# Designing a minibinder against a nucleotidyl transferase domain

The target is a polymerase nucleotidyl transferase domain-containing protein from the Terrabacteria group, and the sequence used here may represent one domain of it.

Target sequence: MSAILQRDEVLAKLGAFLRERGEAYGLEAIGCFGSVARSEATTDSDVDVVFRAHPAAKLTLFDLALLREELVVLLGRPVDVIELRNGMSARLKERVEKEAAYA

Starting binder, 89 residues: MRRVRRFFRRILRWILRNRPRQNLGPELSDAEHLLRMLRTLRRIAERRGIPPEEAREAIREIARAYERFRRENPGRSTLYDFIEDYLRQ

Predicted structure:
């Protein structure tokens, strides 16, 4: 019987990940948004993760693929990961700004 | 081995879906991008506990498919074109 991930549990895990692995990706901040942040997650919900990275990190789609899989292992759930950056859609940026909780 | 192939195909599908939100990074040749992709798949397999020999064999299959794709499609040689073709099979 799968446990539903609580917002604070996700943030604690993301915070530990940031401290332990953040430098490898140049992460400055990491958080969650979407159903977990709104306390509406179910056992089948993906975890929506947002992060900001130092511009010098120059993360690629391959870096994101690896990061996503590390987060799946960390959280035990499918993850949808996005980078908070210039050029993201205005709709997505607004949603993240309204909903995100950062570790 | 079949589970490893299916797993890698899922990762490739994710890469294809996310190309509008992120790019492959600095301008590199398609061969350099392929090598980065294969290295990423190996690292992911390691993190997921996939036996190294199974991962190497699945990666070799992808590399061989890429070489065949390049020979058969000289006007379509981008890595994304390859991934689309690979996933249709």
């Amino acid at each position: 019987m799968s446990a539903i991930l609580q917002r604070d549990e996700v943030l604690a895990k993301l915070g530990a990940f940031l401290r332990e692995r953040g430098e490898a990706y140049g992460l400055e901040a990491i958080g969650c948004f979407g159903s977990v942040a709104r306390s509406e997650a179910t056992t089948d919900s993906d975890v929506d993760v947002v992060f900001r990275a130092h511009p010098a990190a120059k993360l690629t789609l391959f870096d994101l693929a690896l990061l996503r899989e590390e987060l799946v292992v960390l959280l035990g759930r499918p993850v949808d990961v996005i980078e908070l950056r210039n050029g993201m859609s205005a709709r997505l940026k607004e949603r993240v700004e309204k909903e995100a909780a950062y570790a | 081995m079949r589970r490893v192939r299916r797993f890698f195909r899922r990762i490739l599908r994710w890469i294809l879906r996310n190309r509008p939100r992120q790019n492959l990074g600095p301008e590199l040749s398609d061969a350099e991008h392929l090598l980065r992709m294969l290295r990423t798949l190996r690292r992911i397999a390691e993190r997921r506990g996939i036996p190294p020999e199974e991962a190497r064999e699945a990666i070799r299959e992808i590399a061989r498919a890429y070489e065949r794709f390049r020979r058969e499609n000289p006007g379509r040689s981008t890595l994304y074109d390859f991934i689309e073709d690979y996933l249709r099979q």

The site centers on a target helix. It begins with a hydrophobic patch, formed by L61, F62, L64, A65 and L66, and continues through the charged R68, E69 and E70 to V72 and V73. Nearby lie a strand carrying D80 and loops carrying T60 and R85.

The starting binder meets this surface mainly with helix 1, the loop after it, and helix 2. All structures and outcomes here are computed, so experiments might show different effects on binding. Each mutant is built on the best design so far and compared with it.

## E46R

The substitution E46R, in binder helix 2, is predicted to weaken binding. Neither glutamate nor arginine keeps a steady contact with the target here. Elsewhere, binder Q22 loses its hydrogen bond to target R85, but the contacts do not explain how the charge reversal would cause this.

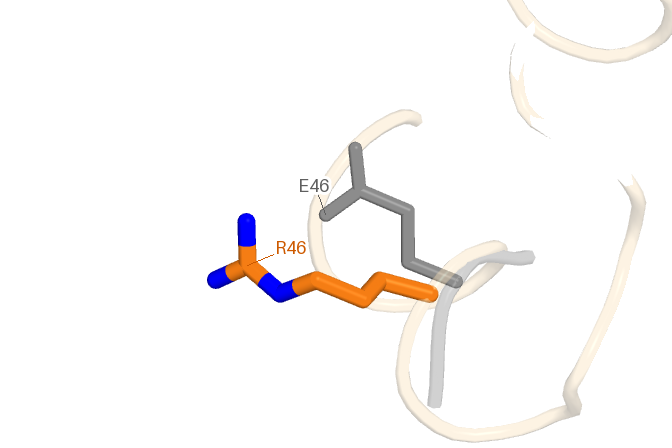
E46R, with the old side chain in gray and the new in orange; target residues, blue in these close-ups, are too distant to appear here. The close-ups each come from a single predicted structure, whose polar contacts are dashed; the text counts only contacts that most of the models share.

## R48M

With R48M, also in helix 2, the modelled interaction gets weaker. Arginine forms a salt bridge with target E69, whereas the uncharged methionine rests against target V73. Binder Q22 also loses its hydrogen bonds to target E83 and R85, and binder I44 comes away from target A65. The new hydrophobic contact apparently does not repay these losses.

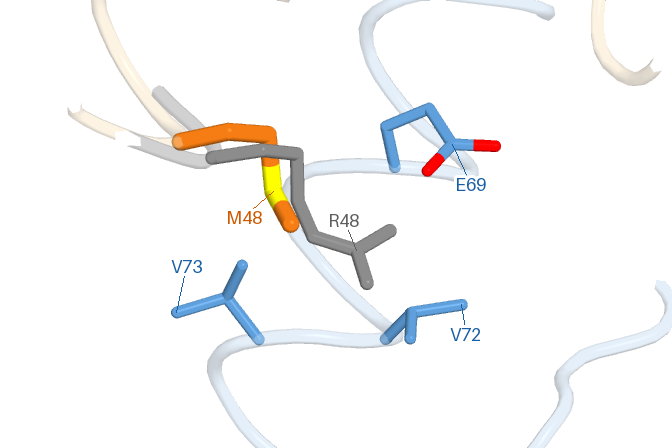
R48M, shown with target E69, V72 and V73.

## W14F

W14F, in helix 1, scores far below the starting design. Tryptophan lies across target L61, L64, A65 and R68, but with phenylalanine the binder cannot be placed on the target with confidence. Both residues are aromatic, so a reasonable inference is that this patch needs the broad surface of tryptophan's fused rings.

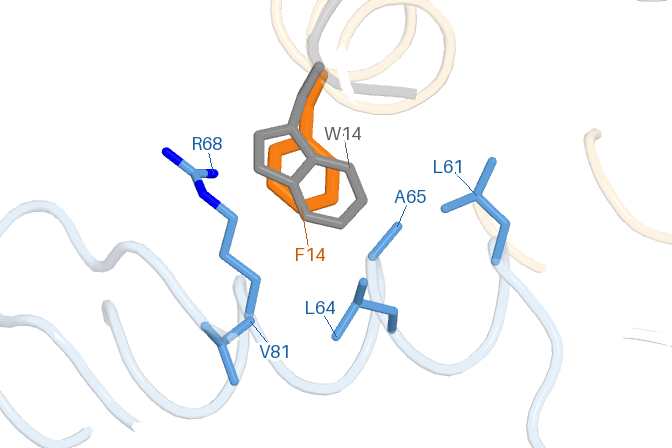
W14F among target L61, L64, A65, R68 and V81.

## I11M

The calculation strongly disfavors I11M, in helix 1. Isoleucine only grazes target E69, yet the methionine mutant has no reliable bound arrangement. So light a contact does not explain so large an effect. Perhaps the branched isoleucine supports the helix's position in a way that the longer, more flexible methionine cannot.

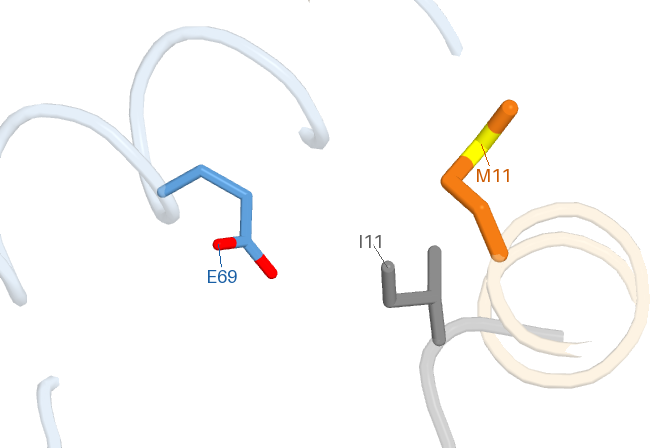
I11M beside target E69.

## H33F

H33F, in helix 2, makes the modelled interaction much weaker. Histidine just brushes target F62, and phenylalanine makes fuller contact with it. The binder's loop, however, loses the hydrogen bonds from Q22 to target E83 and R85, along with the backbone hydrogen bond between N23 and target L61. A local gain in packing seems to come at the loop's expense.

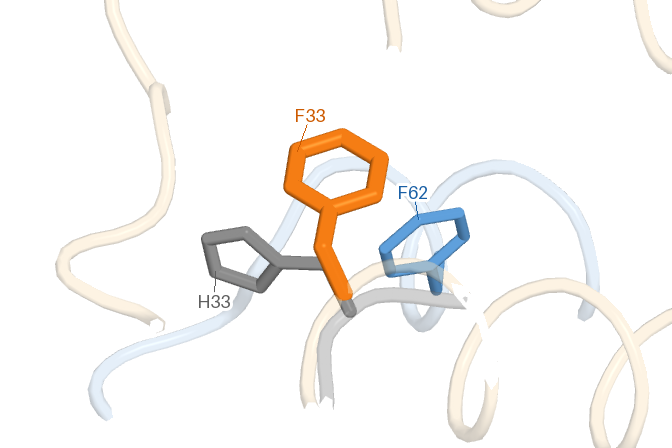
H33F next to target F62.

## Q22L

The loop mutant Q22L scores below the starting design. Glutamine lies against target T60, L61 and L64 and forms hydrogen bonds with E83, R85 and the backbone of L59. Leucine keeps the packing, but its hydrocarbon side chain cannot make those bonds. Elsewhere, binder R21 gains a hydrogen bond to the backbone of target V81, while binder I44 loses touch with target A65. The likely problem is that leucine takes up similar room without the polar interactions that compensate for it.

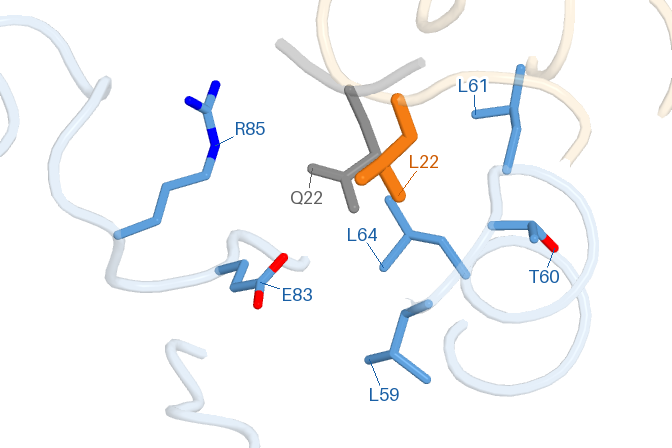
Q22L with target L59, T60, L61, L64, E83 and R85.

## H33I

H33I, in helix 2, is predicted to weaken binding greatly. Isoleucine presses on target F62 where histidine hardly reaches it, and binder I15 gains contact with target A65. Yet binder Q22 and N23 lose the same hydrogen bonds as in H33F. With differently shaped hydrophobic residues giving the same pattern, closer packing here may be pulling the loop out of alignment.

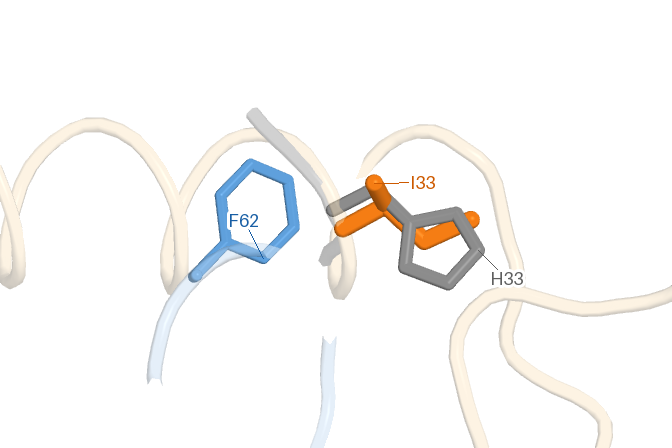
H33I alongside target F62.

## R19K

R19K, in helix 1, is disfavored by the calculation. Both side chains are positive, and both make only marginal contact with target L61. The visible difference is again at binder Q22, which loses its hydrogen bonds to target E83 and R85. Arginine may help position the nearby loop, although its own target contact does not show how.

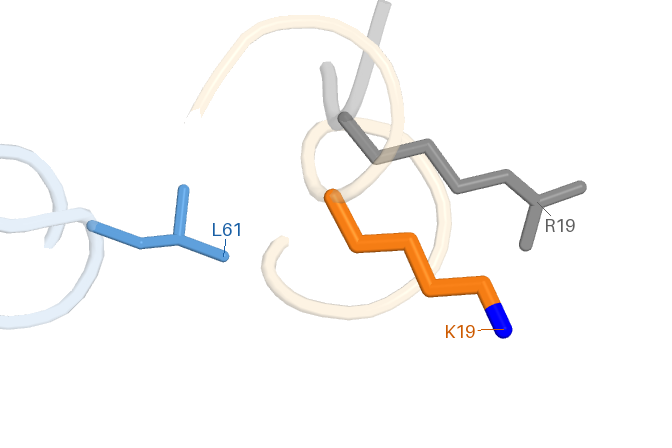
R19K near target L61.

## R47V

R47V, in helix 2, is predicted to strengthen binding. Arginine lies against target E70 and forms a salt bridge with it, but also sits near the positive R21 of the target (a different residue from binder R21). Valine keeps the contact with E70 while giving up both the attraction and the repulsion. Relief of the repulsion plausibly outweighs the lost bridge, which is why a charge should be judged against all its neighbors. R47V is carried forward as the best design so far.

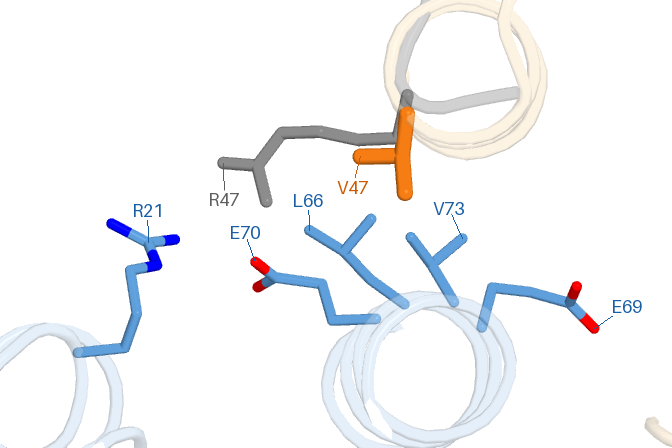
R47V surrounded by target R21, L66, E69, E70 and V73.

## H33D

Added to the R47V design, H33D leaves the modelled interaction about the same. Aspartate, like histidine, only skims target F62, and no contacts change elsewhere. This fits the idea that the position tolerates polar residues that do not crowd F62. The substitution is not kept.

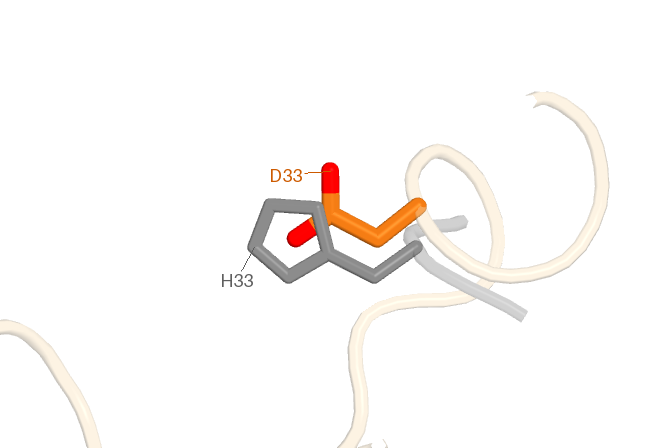
H33D, with no target residue near enough to be drawn.

## Q22G

With Q22G in the loop, the modelled interaction gets stronger. In the R47V design, glutamine only rests on target L61 and no longer makes the hydrogen bonds seen at the start. Glycine lightly touches target L61 and R85, and binder L79, in helix 4, regains contact with target F62.

Removing a side chain that now does little may let the loop settle, helped by glycine's wider range of backbone angles. Leucine offers no such freedom, though it was tested in a different background. Q22G joins R47V in the best design so far.

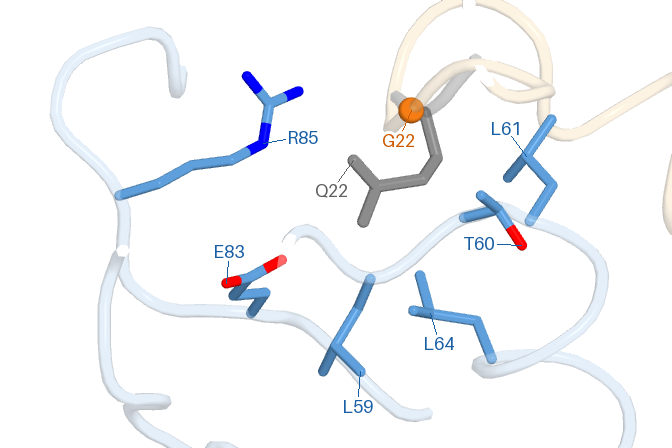
Q22G with target L59, T60, L61, L64, E83 and R85.

## L24G

L24G, in the same loop, scores below the best design so far. Leucine covers target L61 and F62, whereas glycine makes no lasting contact. Binder H33 gains contact with F62, but binder L79 loses it. Also gone are the salt bridge from binder R21 to target D80 and the backbone bond from binder N23 to target L61. Leucine probably anchors the loop, so glycine here removes something useful.

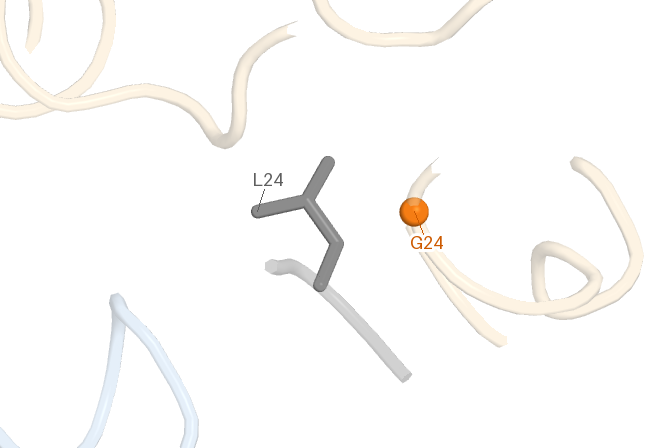
L24G, with the old binder overlaid on the new pose and no target residue close enough to show.

## I11A

I11A, in helix 1, is predicted to weaken binding sharply. In the current design isoleucine sits against target E69, a contact the short alanine does not maintain. Binder I15 picks up target L61 and A65, and binder R48 picks up V73. However, binder R21 loses its salt bridge to target D80, N23 its backbone bond to L61, and L24 its packing against L61. Together with I11M, this suggests that isoleucine's size and shape help seat the whole binder.

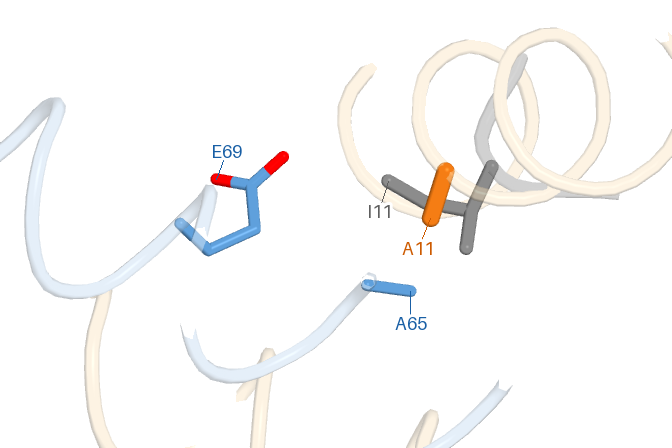
I11A beside target A65 and E69.

## L24F

The calculation disfavors the loop substitution L24F. Phenylalanine is hydrophobic, but it fails to take over leucine's hold on target L61 and F62. Although binder I15 gains contact with L61, binder R21, N23 and L79 lose the same interactions as in L24G. Since both a smaller and a larger residue fare worse, the position seems to depend on leucine's fit.

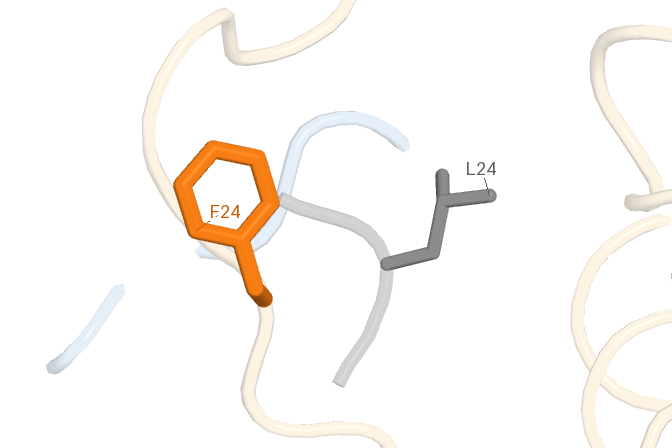
L24F, with the old binder superimposed on the new pose and no target residue within drawing range.

## I15T

I15T, in helix 1, scores far below the best design so far. Threonine still contacts target F62, as isoleucine does, but it is smaller and brings a hydroxyl group to a hydrophobic patch. Binder R21 loses its salt bridge to target D80, while N23 loses its backbone bond to target L61 and L24 its packing there. A poorer match at F62 may therefore disturb the neighboring interface.

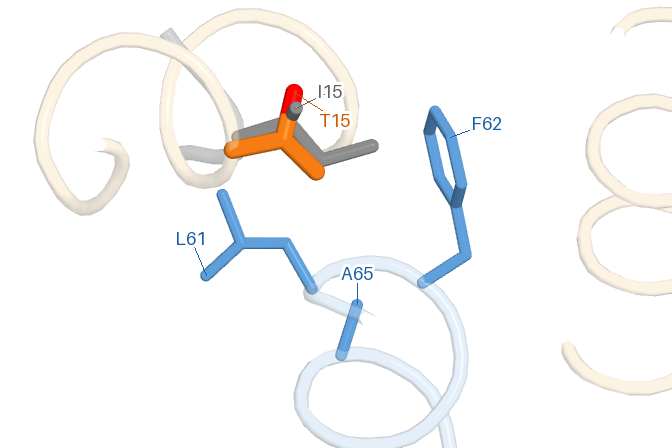
I15T facing target L61, F62 and A65.

## V47E

With V47E, in helix 2, the modelled interaction gets weaker. Glutamate still lies against target E70, but now puts a negative charge beside a negative charge. Position 47 thus has target neighbors of both signs: R21 can repel an arginine, and E70 a glutamate. Neutral valine presumably suits it by avoiding both conflicts, and it is retained.

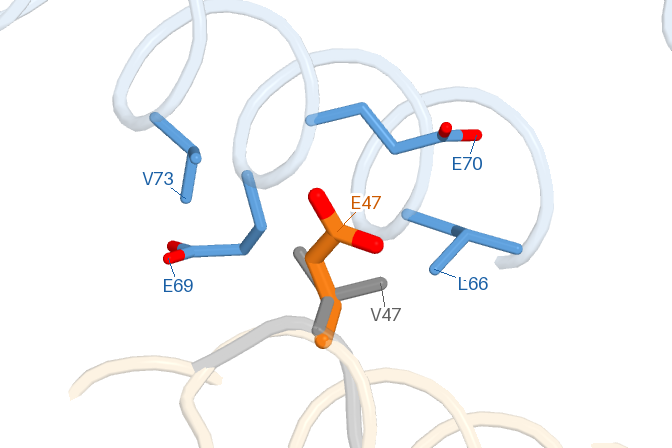
V47E with target L66, E69, E70 and V73.

## The design with Q22G and R47V

The best design overall carries Q22G and R47V. It scores far above the starting design in the calculation, and its interface is predicted with confidence.

Final sequence: MRRVRRFFRRILRWILRNRPRGNLGPELSDAEHLLRMLRTLRRIAEVRGIPPEEAREAIREIARAYERFRRENPGRSTLYDFIEDYLRQ

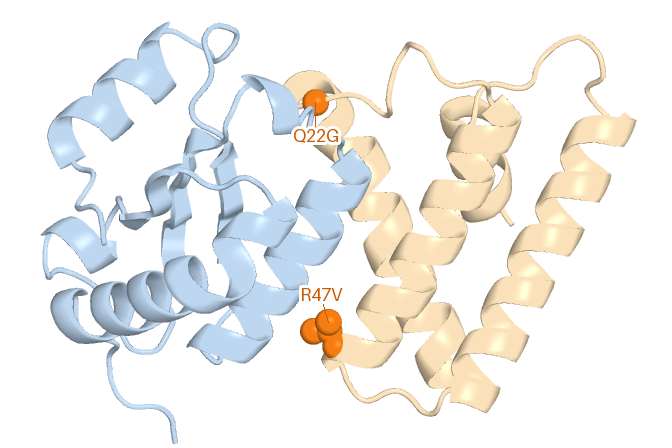
The whole final complex, with the target in pale blue, the binder in pale orange, and the changes Q22G and R47V as orange spheres.

## What this target wants from a binder

The predictions favor close, well-fitted coverage of the target's hydrophobic patch. Binder W14 supplies a broad aromatic surface over target L64, A65 and R68. Binder I15, L24, R36, M37, T40 and L79 gather around target F62, while R43 and I44 extend the coverage to target L66. Among the residues tried, the calculation prefers tryptophan at binder position 14, isoleucine at 11 and 15, and leucine at 24.

Around this patch, the favored design keeps salt bridges from binder R21 to target D80 and from binder R48 to target E69, plus the backbone hydrogen bond from binder N23 to target L61. It also keeps arginine at 19 and glutamate at 46, and pairs a neutral valine at 47 with glycine at 22.

The predictions argue against either charge at binder position 47, bulky hydrophobic residues at 33, and changes to the size or polarity of the hydrophobic anchors. They also caution against gaining a local contact at the cost of the loop's hold on target L61.